# Recognition of a nematode globin-like protein by a nanobody

An aspartate projects from a helix of the target, a globin-like protein from Spirurina, with an arginine, a serine and a tyrosine of a nanobody gathered around it. Beside this charged point lies a patch of aromatic side chains. All structures and binding effects described here are computed predictions, and none is an experimental finding.

Target sequence: MLACHALADMQDDPSTFKAYSREIIDRHLRMNIHLEPKWWNDFWQIFLEFLETKGPVDDATKKAWLELGKQFSDECLAHLKNLGQPH

Starting nanobody: QVQLQESGGGLVQAGGSLRLSCAASGGTGFIAAMGWFRQAPGKEREFVAASFVRRDSTYYADSVRGRFTISRDNAKNTVYLEMNSLKPEDTAVYYCAALVFGEDDYGPFFWDYFWGQGTQVTVSS

Co-folded model of the target and the binder:
Amino acid sequence: MLACHALADMQDDPSTFKAYSREIIDRHLRMNIHLEPKWWNDFWQIFLEFLETKGPVDDATKKAWLELGKQFSDECLAHLKNLGQPH
Amino acid sequence: QVQLQESGGGLVQAGGSLRLSCAASGGTGFIAAMGWFRQAPGKEREFVAASFVRRDSTYYADSVRGRFTISRDNAKNTVYLEMNSLKPEDTAVYYCAALVFGEDDYGPFFWDYFWGQGTQVTVSS
Repeated sequence: MLACHALADMQDDPSTFKAYSREIIDRHLRMNIHLEPKWWNDFWQIFLEFLETKGPVDDATKKAWLELGKQFSDECLAHLKNLGQPH
Repeated sequence: QVQLQESGGGLVQAGGSLRLSCAASGGTGFIAAMGWFRQAPGKEREFVAASFVRRDSTYYADSVRGRFTISRDNAKNTVYLEMNSLKPEDTAVYYCAALVFGEDDYGPFFWDYFWGQGTQVTVSS
């Protein structure tokens, strides 16, 4: 779970958060995978299901993760626009 | 680490059908999605279809929509691809892929993709 904590901690460091988000997109483009916004919604919902396999997750924590997920998705969309890729 | 095993490939005439299977075993992570990619000779690997765990979300490449159906048995960690109305351009090595959460907690990402060895599908005219 260190990667999950690292992602949440990056919310307090906007430049690192942007770089991480962009690397996710770059990694997928190198694999010829073009992420669609609909896939990102499913991704974050399933991530919450994964977290619940590790223990109870209260509503405030779920909301915080979904808000972070939206910020992540927004950065990924902005990066795709900057690269001239379909979004 | 999770291991993916494909089966069901083969030779079929145009207009025919095949059903691919992919079973996941091993590993300690949470399988969030399973799907299929394919790679024809001299071409880049391309997305075919994907299904997310415990959601009604399935996704298809435009080139296969309406002809291919992805389905999943979560209890067996197995994904299926029913391929109908096959065309010679569907000829490729088909790779099963899994999106897995928590398999490697020390990496820079909380998720990663795992790939099968591939199964050959050949559609003759």

Residues are numbered sequentially along each chain, not by an antibody scheme. At the start, the binder's CDR2 loop surrounds that aspartate, target D42, while CDR3 covers target F43, F47 and F50 and reaches Y20 and H28. Each mutant is made from the incumbent, the best design so far, and compared with it.

## 1. F52L+Y59W+P108A

In CDR2, F52 rests on target D42, while Y59 hydrogen-bonds to it and lies against target K38 and W39. In CDR3, the backbone of P108 bonds to target Y20. I'd call these replacements neutral for predicted binding, and the starting design stays.

The pose shifts: L52 meets target D42 and I46, W59 meets E36 and W39, and A108 meets H5. New contacts, including a salt bridge from binder E103 to target K54, may offset the lost hydrogen bonds.

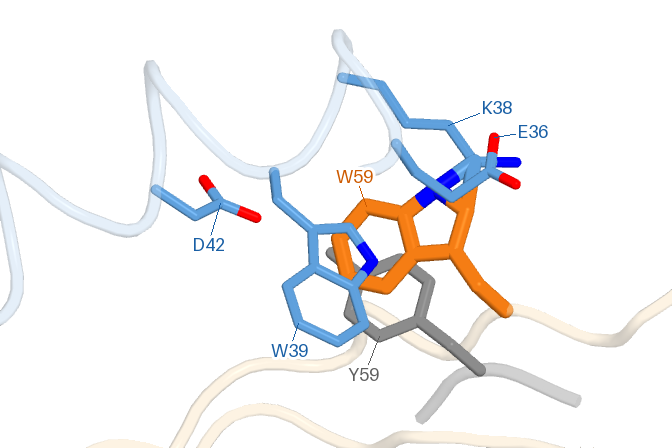
Y59W beside target E36, K38, W39 and D42, with the old side chain gray, the new one orange and target residues blue. Only one of the repeated predictions is pictured each time, with dashes for its possible hydrogen bonds; the discussion ignores those that don't recur across predictions.

## 2. F30I+G102N+Y113I

F30 in CDR1 covers target I46, F50 and T53. In CDR3, G102 grazes target F50, and Y113 hydrogen-bonds to target H28 while leaning on it and M31. This mutant is predicted to be a far worse binder than the incumbent.

No reliable pose emerges, so the new contacts cannot be read. Removing aromatic rings from separate parts of the interface is a plausible cause.

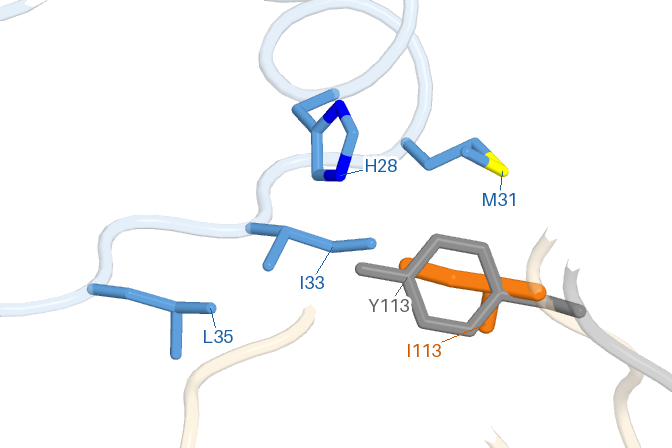
Y113I with target H28, M31, I33 and L35.

## 3. P108Y+F110Y+W111A

All three positions lie in CDR3. P108 bonds through its backbone to target Y20, F110 sits among target C4, L7, F43, W44 and F47, and W111 contacts target I24, H28 and F43. The computed verdict is an improved binder, which becomes the incumbent.

The pose shifts, placing Y108 on target H5 and Y110 on target M1. A111 touches target F43 and pairs its backbone with that of L2. Binder F109 leaves target Y20 and hydrogen-bonds to C4 and H5, while binder E103 gains a salt bridge to target K54. Shedding the bulky tryptophan may let the loop lie along the target's N-terminal backbone, although no replacement is tested alone.

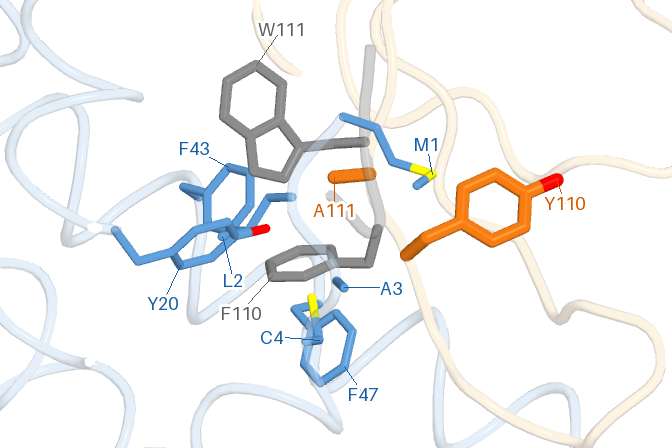
F110Y and W111A with target M1, L2, C4, Y20, F43 and F47.

## 4. G102D+F109K

Binder G102 only brushes target F50. F109 bonds through its backbone to target C4 and H5, and lies against H5, F47, F50, L51 and K54. With these replacements, the binder is expected to grip better, and both are carried forward.

D102 remains marginal. K109 keeps most of the packing, presumably through its methylene chain, and adds a backbone-to-backbone bond with target H5. Binder Y108 now hydrogen-bonds to target D9, and Y113 settles on target M31. A better-seated loop is the likely gain, but the credit cannot be divided.

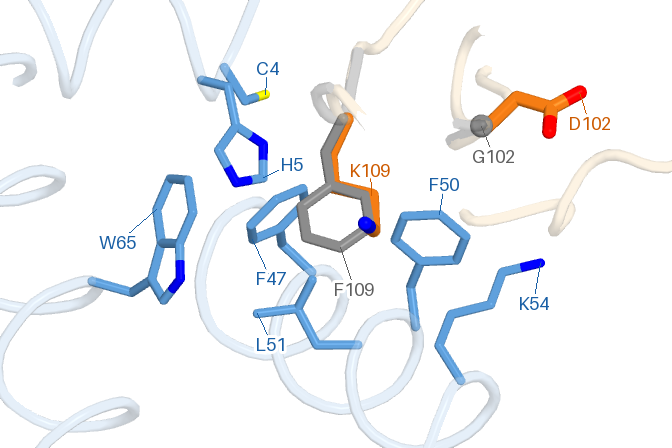
F109K and G102D with target C4, H5, F47, F50, L51 and K54.

## 5. F101Q+E103T+K109I

In CDR3, F101 spans target F43, I46, F47 and F50, E103 pairs with target K54, and K109 follows the backbone of target C4 and H5. According to the structural model, this combination decreases binding.

Q101 retains only target F47 and F50, T103 forms no salt bridge, and I109 loses the bond to the H5 backbone. A polar amide is probably a poor match for this hydrophobic patch, though each loss could contribute.

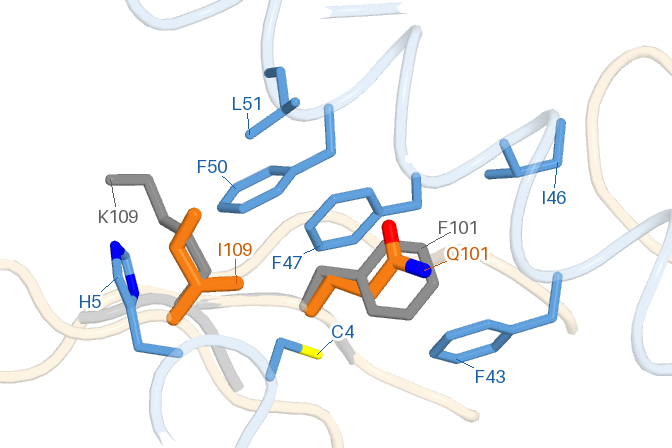
K109I and F101Q with target C4, H5, F43, I46, F47 and F50.

## 6. E103D+Y108F+Y110F

Binder E103 pairs with target K54, Y108 rests on target H5 and bonds to D9, and Y110 lies on target M1. I'd call this mutant a loser for predicted binding.

Both rings keep their packing partners, but F108 has no hydroxyl to offer target D9. The shorter D103 preserves the salt bridge while losing its packing against K54. These small subtractions may add up.

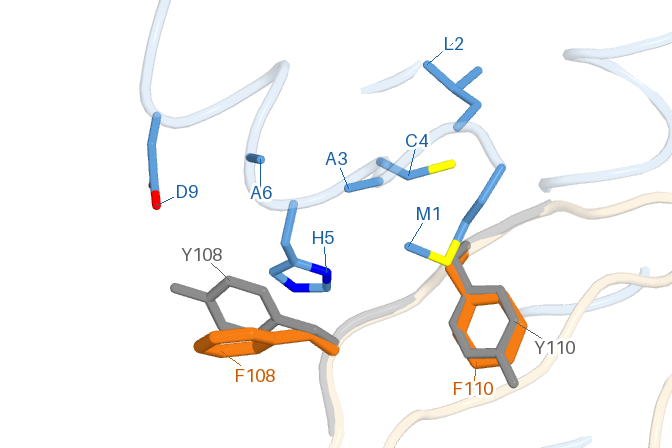
Y110F and Y108F with target M1, H5 and D9.

## 7. S57K+Y113N

S57 in CDR2 hydrogen-bonds to target D42, and Y113 in CDR3 engages target H28 and M31. The mutant is modelled as a worse binder than the incumbent.

K57 scarcely reaches D42 despite its complementary charge, and N113 scarcely reaches H28. Both sites seem to depend on a well-placed hydroxyl, which a polar group on a side chain of different length does not reproduce.

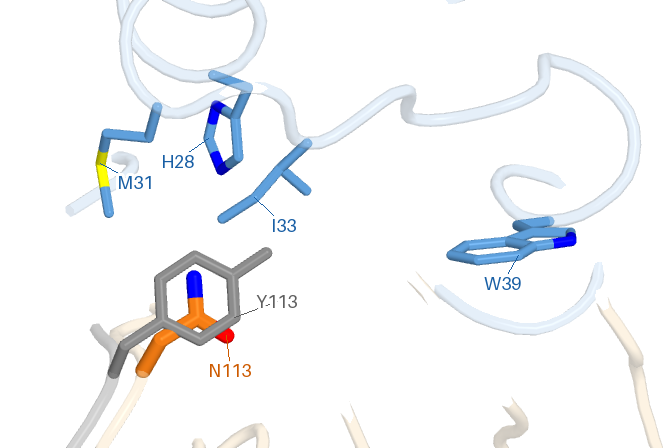
Y113N with target H28, M31, I33 and W39.

## 8. F30Y+F52W+Y108L

Binder F30 covers target I46, E49, F50 and T53, F52 contacts target W39, D42 and F43, and Y108 engages target H5 and D9. The predicted verdict is an impaired binder.

W52 adds contact with target I46 and a hydrogen bond to D42, but binder R55 loses its salt bridge to that aspartate, perhaps displaced by the larger ring. Y30 gives up target I46 and E49, and L108 cannot bond to D9. The local gain apparently fails to cover these losses.

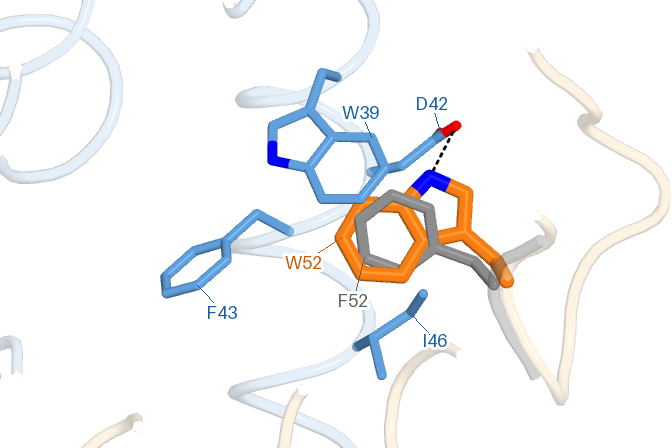
F52W with target W39, D42, F43 and I46.

## 9. Y59W+Y108K+Y113N

In the incumbent, Y59 hydrogen-bonds to target D42 and to the backbone of K38 and W39. Y108 bonds to target D9, and Y113 to target H28. With these replacements, the modelled grip is far worse.

W59 lies on target L35 and W39 without hydrogen bonds, K108 touches only target H5, and N113 has no stable partner. Losing tyrosine hydrogen bonds across the whole site at once may explain the size of the drop.

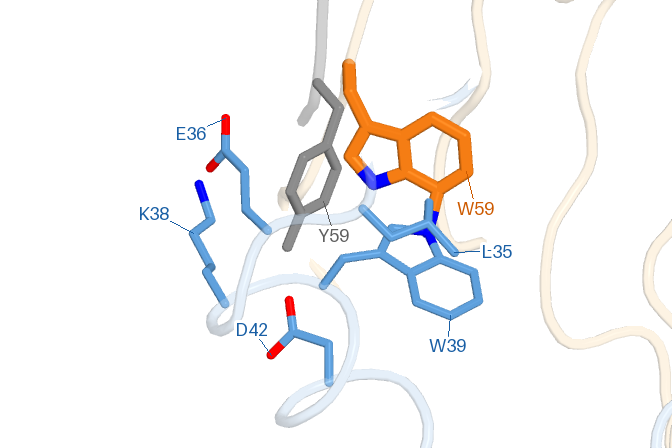
Y59W with target L35, K38, W39 and D42.

## 10. D102G+Y110I

Binder D102 skims target F50, and Y110 rests on target M1. According to the model, this pair of replacements weakens binding.

G102 is equally peripheral, and I110 touches target M1 and A3. Elsewhere, binder E103 loses its salt bridge to target K54, and Y113 leaves target M31. The cost may lie in the loop's shape, but glycine alone is an incomplete explanation, since mutant 3 makes that salt bridge with G102.

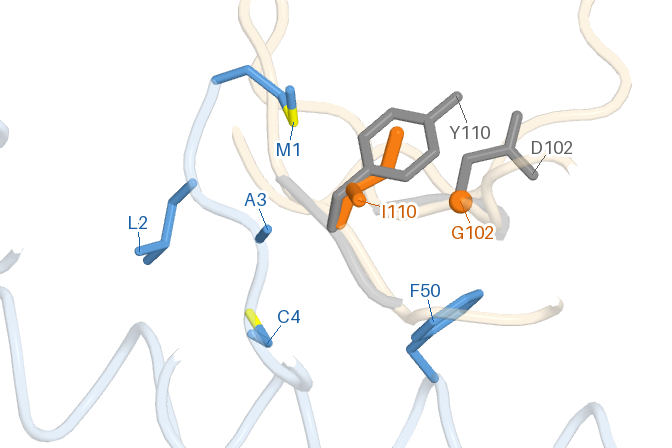
Y110I and D102G with target M1, A3 and F50.

## 11. T58E+D112F+Y113I

T58 in CDR2 grazes target K38. In CDR3, D112 bonds to the backbone of target M1, and Y113 holds target H28 and M31. I'd call this combination a heavy loser for predicted binding.

Neither E58 nor I113 keeps a lasting contact, and F112 touches M1 without the hydrogen bond. The end of CDR3 probably loosens when neighbouring polar attachments go together.

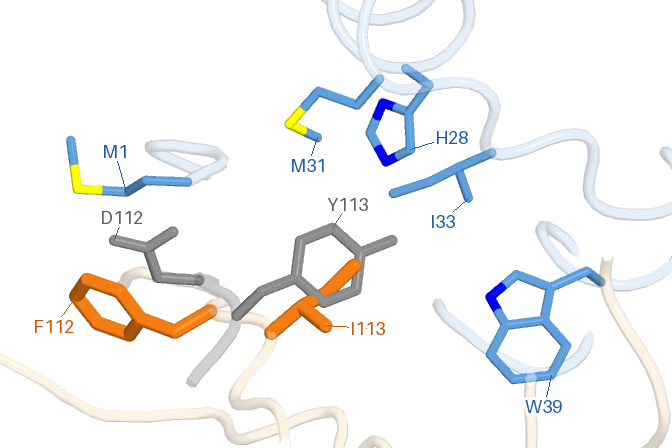
Y113I and D112F with target M1, H28 and M31.

## 12. L99I+K109R+A111G

In CDR3, L99 contacts target W39 and F43, K109 lies against target H5, F47, F50 and L51, and A111 touches target F43. The computed result is a worse binder than the incumbent.

The backbone bonds survive, but I99 and G111 both lose F43, and R109 no longer rests on H5. Backbone pairing appears to need side-chain packing around it, and glycine may also make the loop costlier to order.

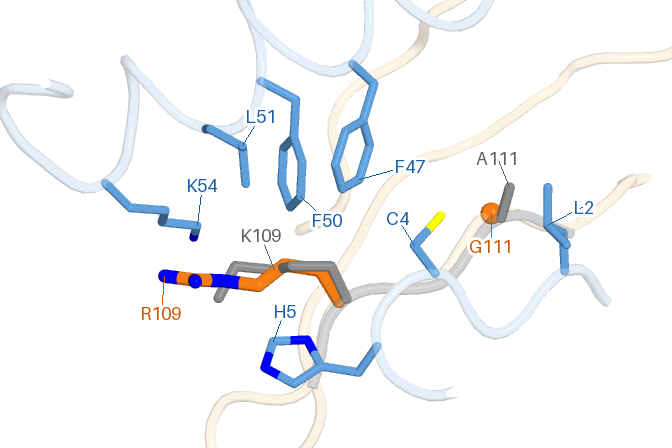
K109R and A111G with target L2, C4, H5, F47, F50 and L51.

## 13. Y59M+D112V+Y113R

Binder Y59 bonds to target K38, W39 and D42, D112 to target M1, and Y113 to target H28, with its ring also on M31. The model's verdict is an impaired binder.

M59 offers only packing, against target L35 and W39, and V112 disengages. R113 keeps a hydrogen bond to H28 but loses the ring's contacts. Each tyrosine substitute seems to supply only part of what tyrosine provides.

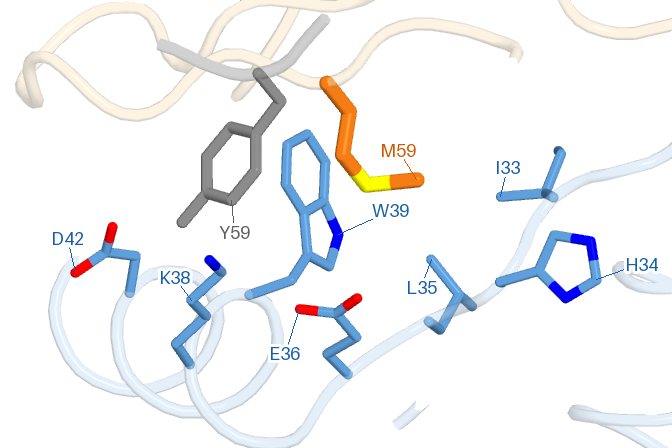
Y59M with target L35, K38, W39 and D42.

## 14. V53A+Y59I+Y113R

V53 in CDR2 just reaches target I46, while Y59 engages target K38, W39 and D42, and Y113 engages target H28 and M31. With these replacements, the binder is predicted to grip less well.

A53 makes no persistent contact, I59 retains only W39, and R113 merely brushes its neighbours. Binder D112 also loses its bond to target M1. The missing tyrosines are likelier causes than the peripheral valine.

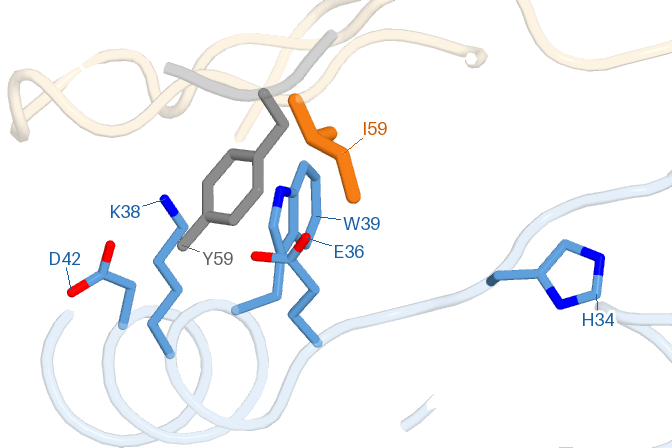
Y59I with target K38, W39 and D42.

## 15. D102F+K109P+A111Q

Binder D102 lies at the edge of target F50. The backbone of K109 pairs with target C4 and H5, and that of A111 with target L2. According to the structural model, this mutant greatly decreases binding.

F102 stays marginal, and the backbone bonds at 109 and 111 vanish, leaving P109 on target F47 and L51 and Q111 on target L2. Proline has no amide hydrogen to donate, and glutamine may be too large for the alanine's place. Either could unseat the loop, which also loses its links to target K54 and D9.

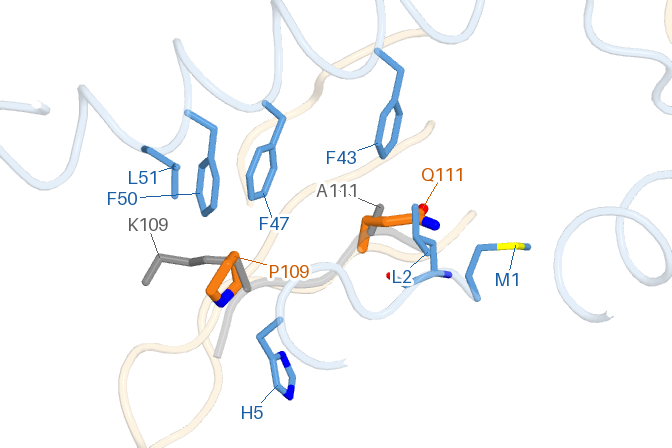
K109P and A111Q with target L2, H5, F43, F47 and L51.

## 16. R54H+Y59W+F101V

R54 in CDR2 forms a salt bridge with target E49, Y59 bonds to target K38, W39 and D42, and F101 covers the hydrophobic patch. I'd call this mutant a loser for predicted binding, by a wide margin.

H54 hardly meets E49, W59 packs without hydrogen bonds, and the smaller V101 loses target I46. Because Y59W is tolerated in mutant 1, the large drop probably reflects the combined losses or the changed pose of the incumbent.

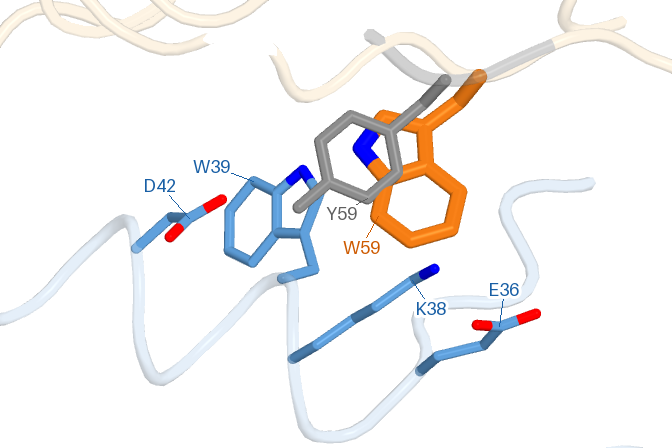
Y59W with target E36, K38, W39 and D42.

## 17. R55V+Y108D

R55 in CDR2 forms a salt bridge with target D42 and lies along Q45 and I46. Y108 rests on target H5 and bonds to D9. This mutant is predicted to be about as good a binder as the incumbent, which stays.

V55 keeps I46, D108 keeps H5, and binder R54 gains packing against target E49. The lost salt bridge and hydrogen bond appear dispensable, perhaps because water competes for those partners, although the two replacements could also offset each other.

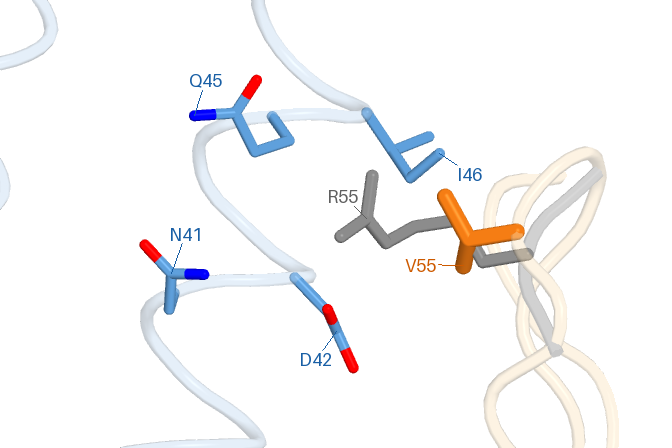
R55V with target N41, D42, Q45 and I46.

## 18. F52M+Y108F+Y110F

Binder F52 sits against target W39, D42 and F43, Y108 engages target H5 and D9, and Y110 covers target M1. The computed verdict is impaired binding.

M52 keeps its partners and adds target I46, but binder Y59 loses its bonds to the target backbone and R55 loses its salt bridge. F108 and F110 retain their packing, without the D9 bond. Flexible methionine may support CDR2 less well than a ring does, though mutant 6 also falls back with the same two hydroxyls removed.

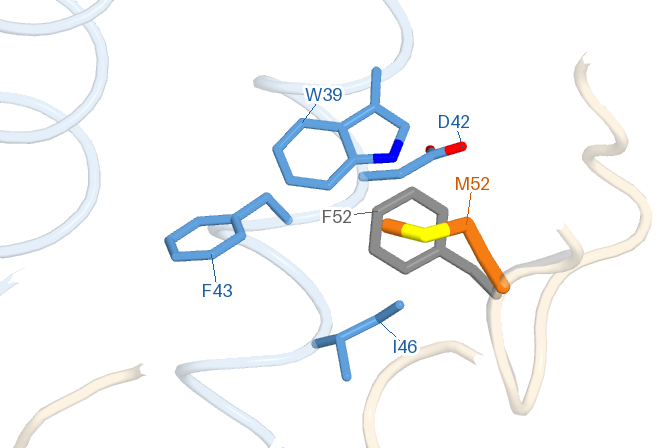
F52M with target W39, D42, F43 and I46.

## What the target wants from a binder

The best design is mutant 4, which carries G102D+P108Y+F109K+F110Y+W111A. It is predicted to bind far better than the start, with moderate confidence in the modelled interface.

Final nanobody: QVQLQESGGGLVQAGGSLRLSCAASGGTGFIAAMGWFRQAPGKEREFVAASFVRRDSTYYADSVRGRFTISRDNAKNTVYLEMNSLKPEDTAVYYCAALVFDEDDYGYKYADYFWGQGTQVTVSS

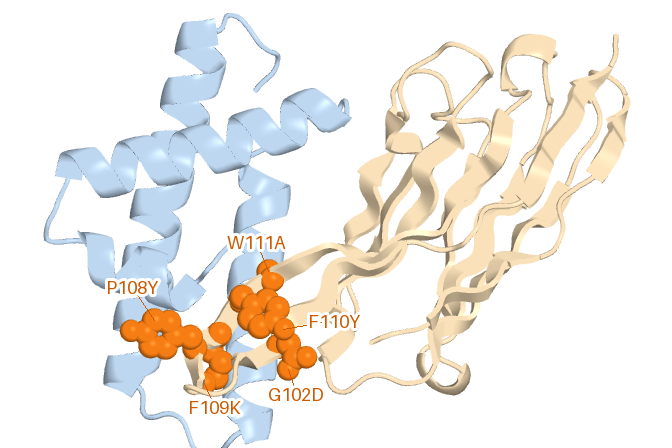
The whole final complex, with the target pale blue, the binder pale orange and the side chains that differ from the start as orange spheres.

The predictions favor a CDR3 that pairs its backbone with target L2, C4 and H5, using lysine at binder position 109 and a small alanine at 111. They also favor hydrophobic cover from binder F30, F52, L99 and F101 over target W39, F43, I46, F47 and F50.

Around that core, the preferred residues at binder 59 and 113 are tyrosines, whose rings pack while they hydrogen-bond to target D42 and H28. Binder S57, R54, E103 and D112 add polar links to target D42, E49, K54 and M1, respectively. Binder D102 and Y110 belong to the favored set too, though their direct contacts do little to explain why. Positions 55 and 108 appear to allow some latitude.

Since every mutant combines replacements, these assignments are inferences. The predictions argue against proline at 109, glycine or a bulky residue at 111, a smaller or polar residue at 101, and exchanging the final design's Y59 or Y113 for a side chain that cannot both pack and hydrogen-bond in its place.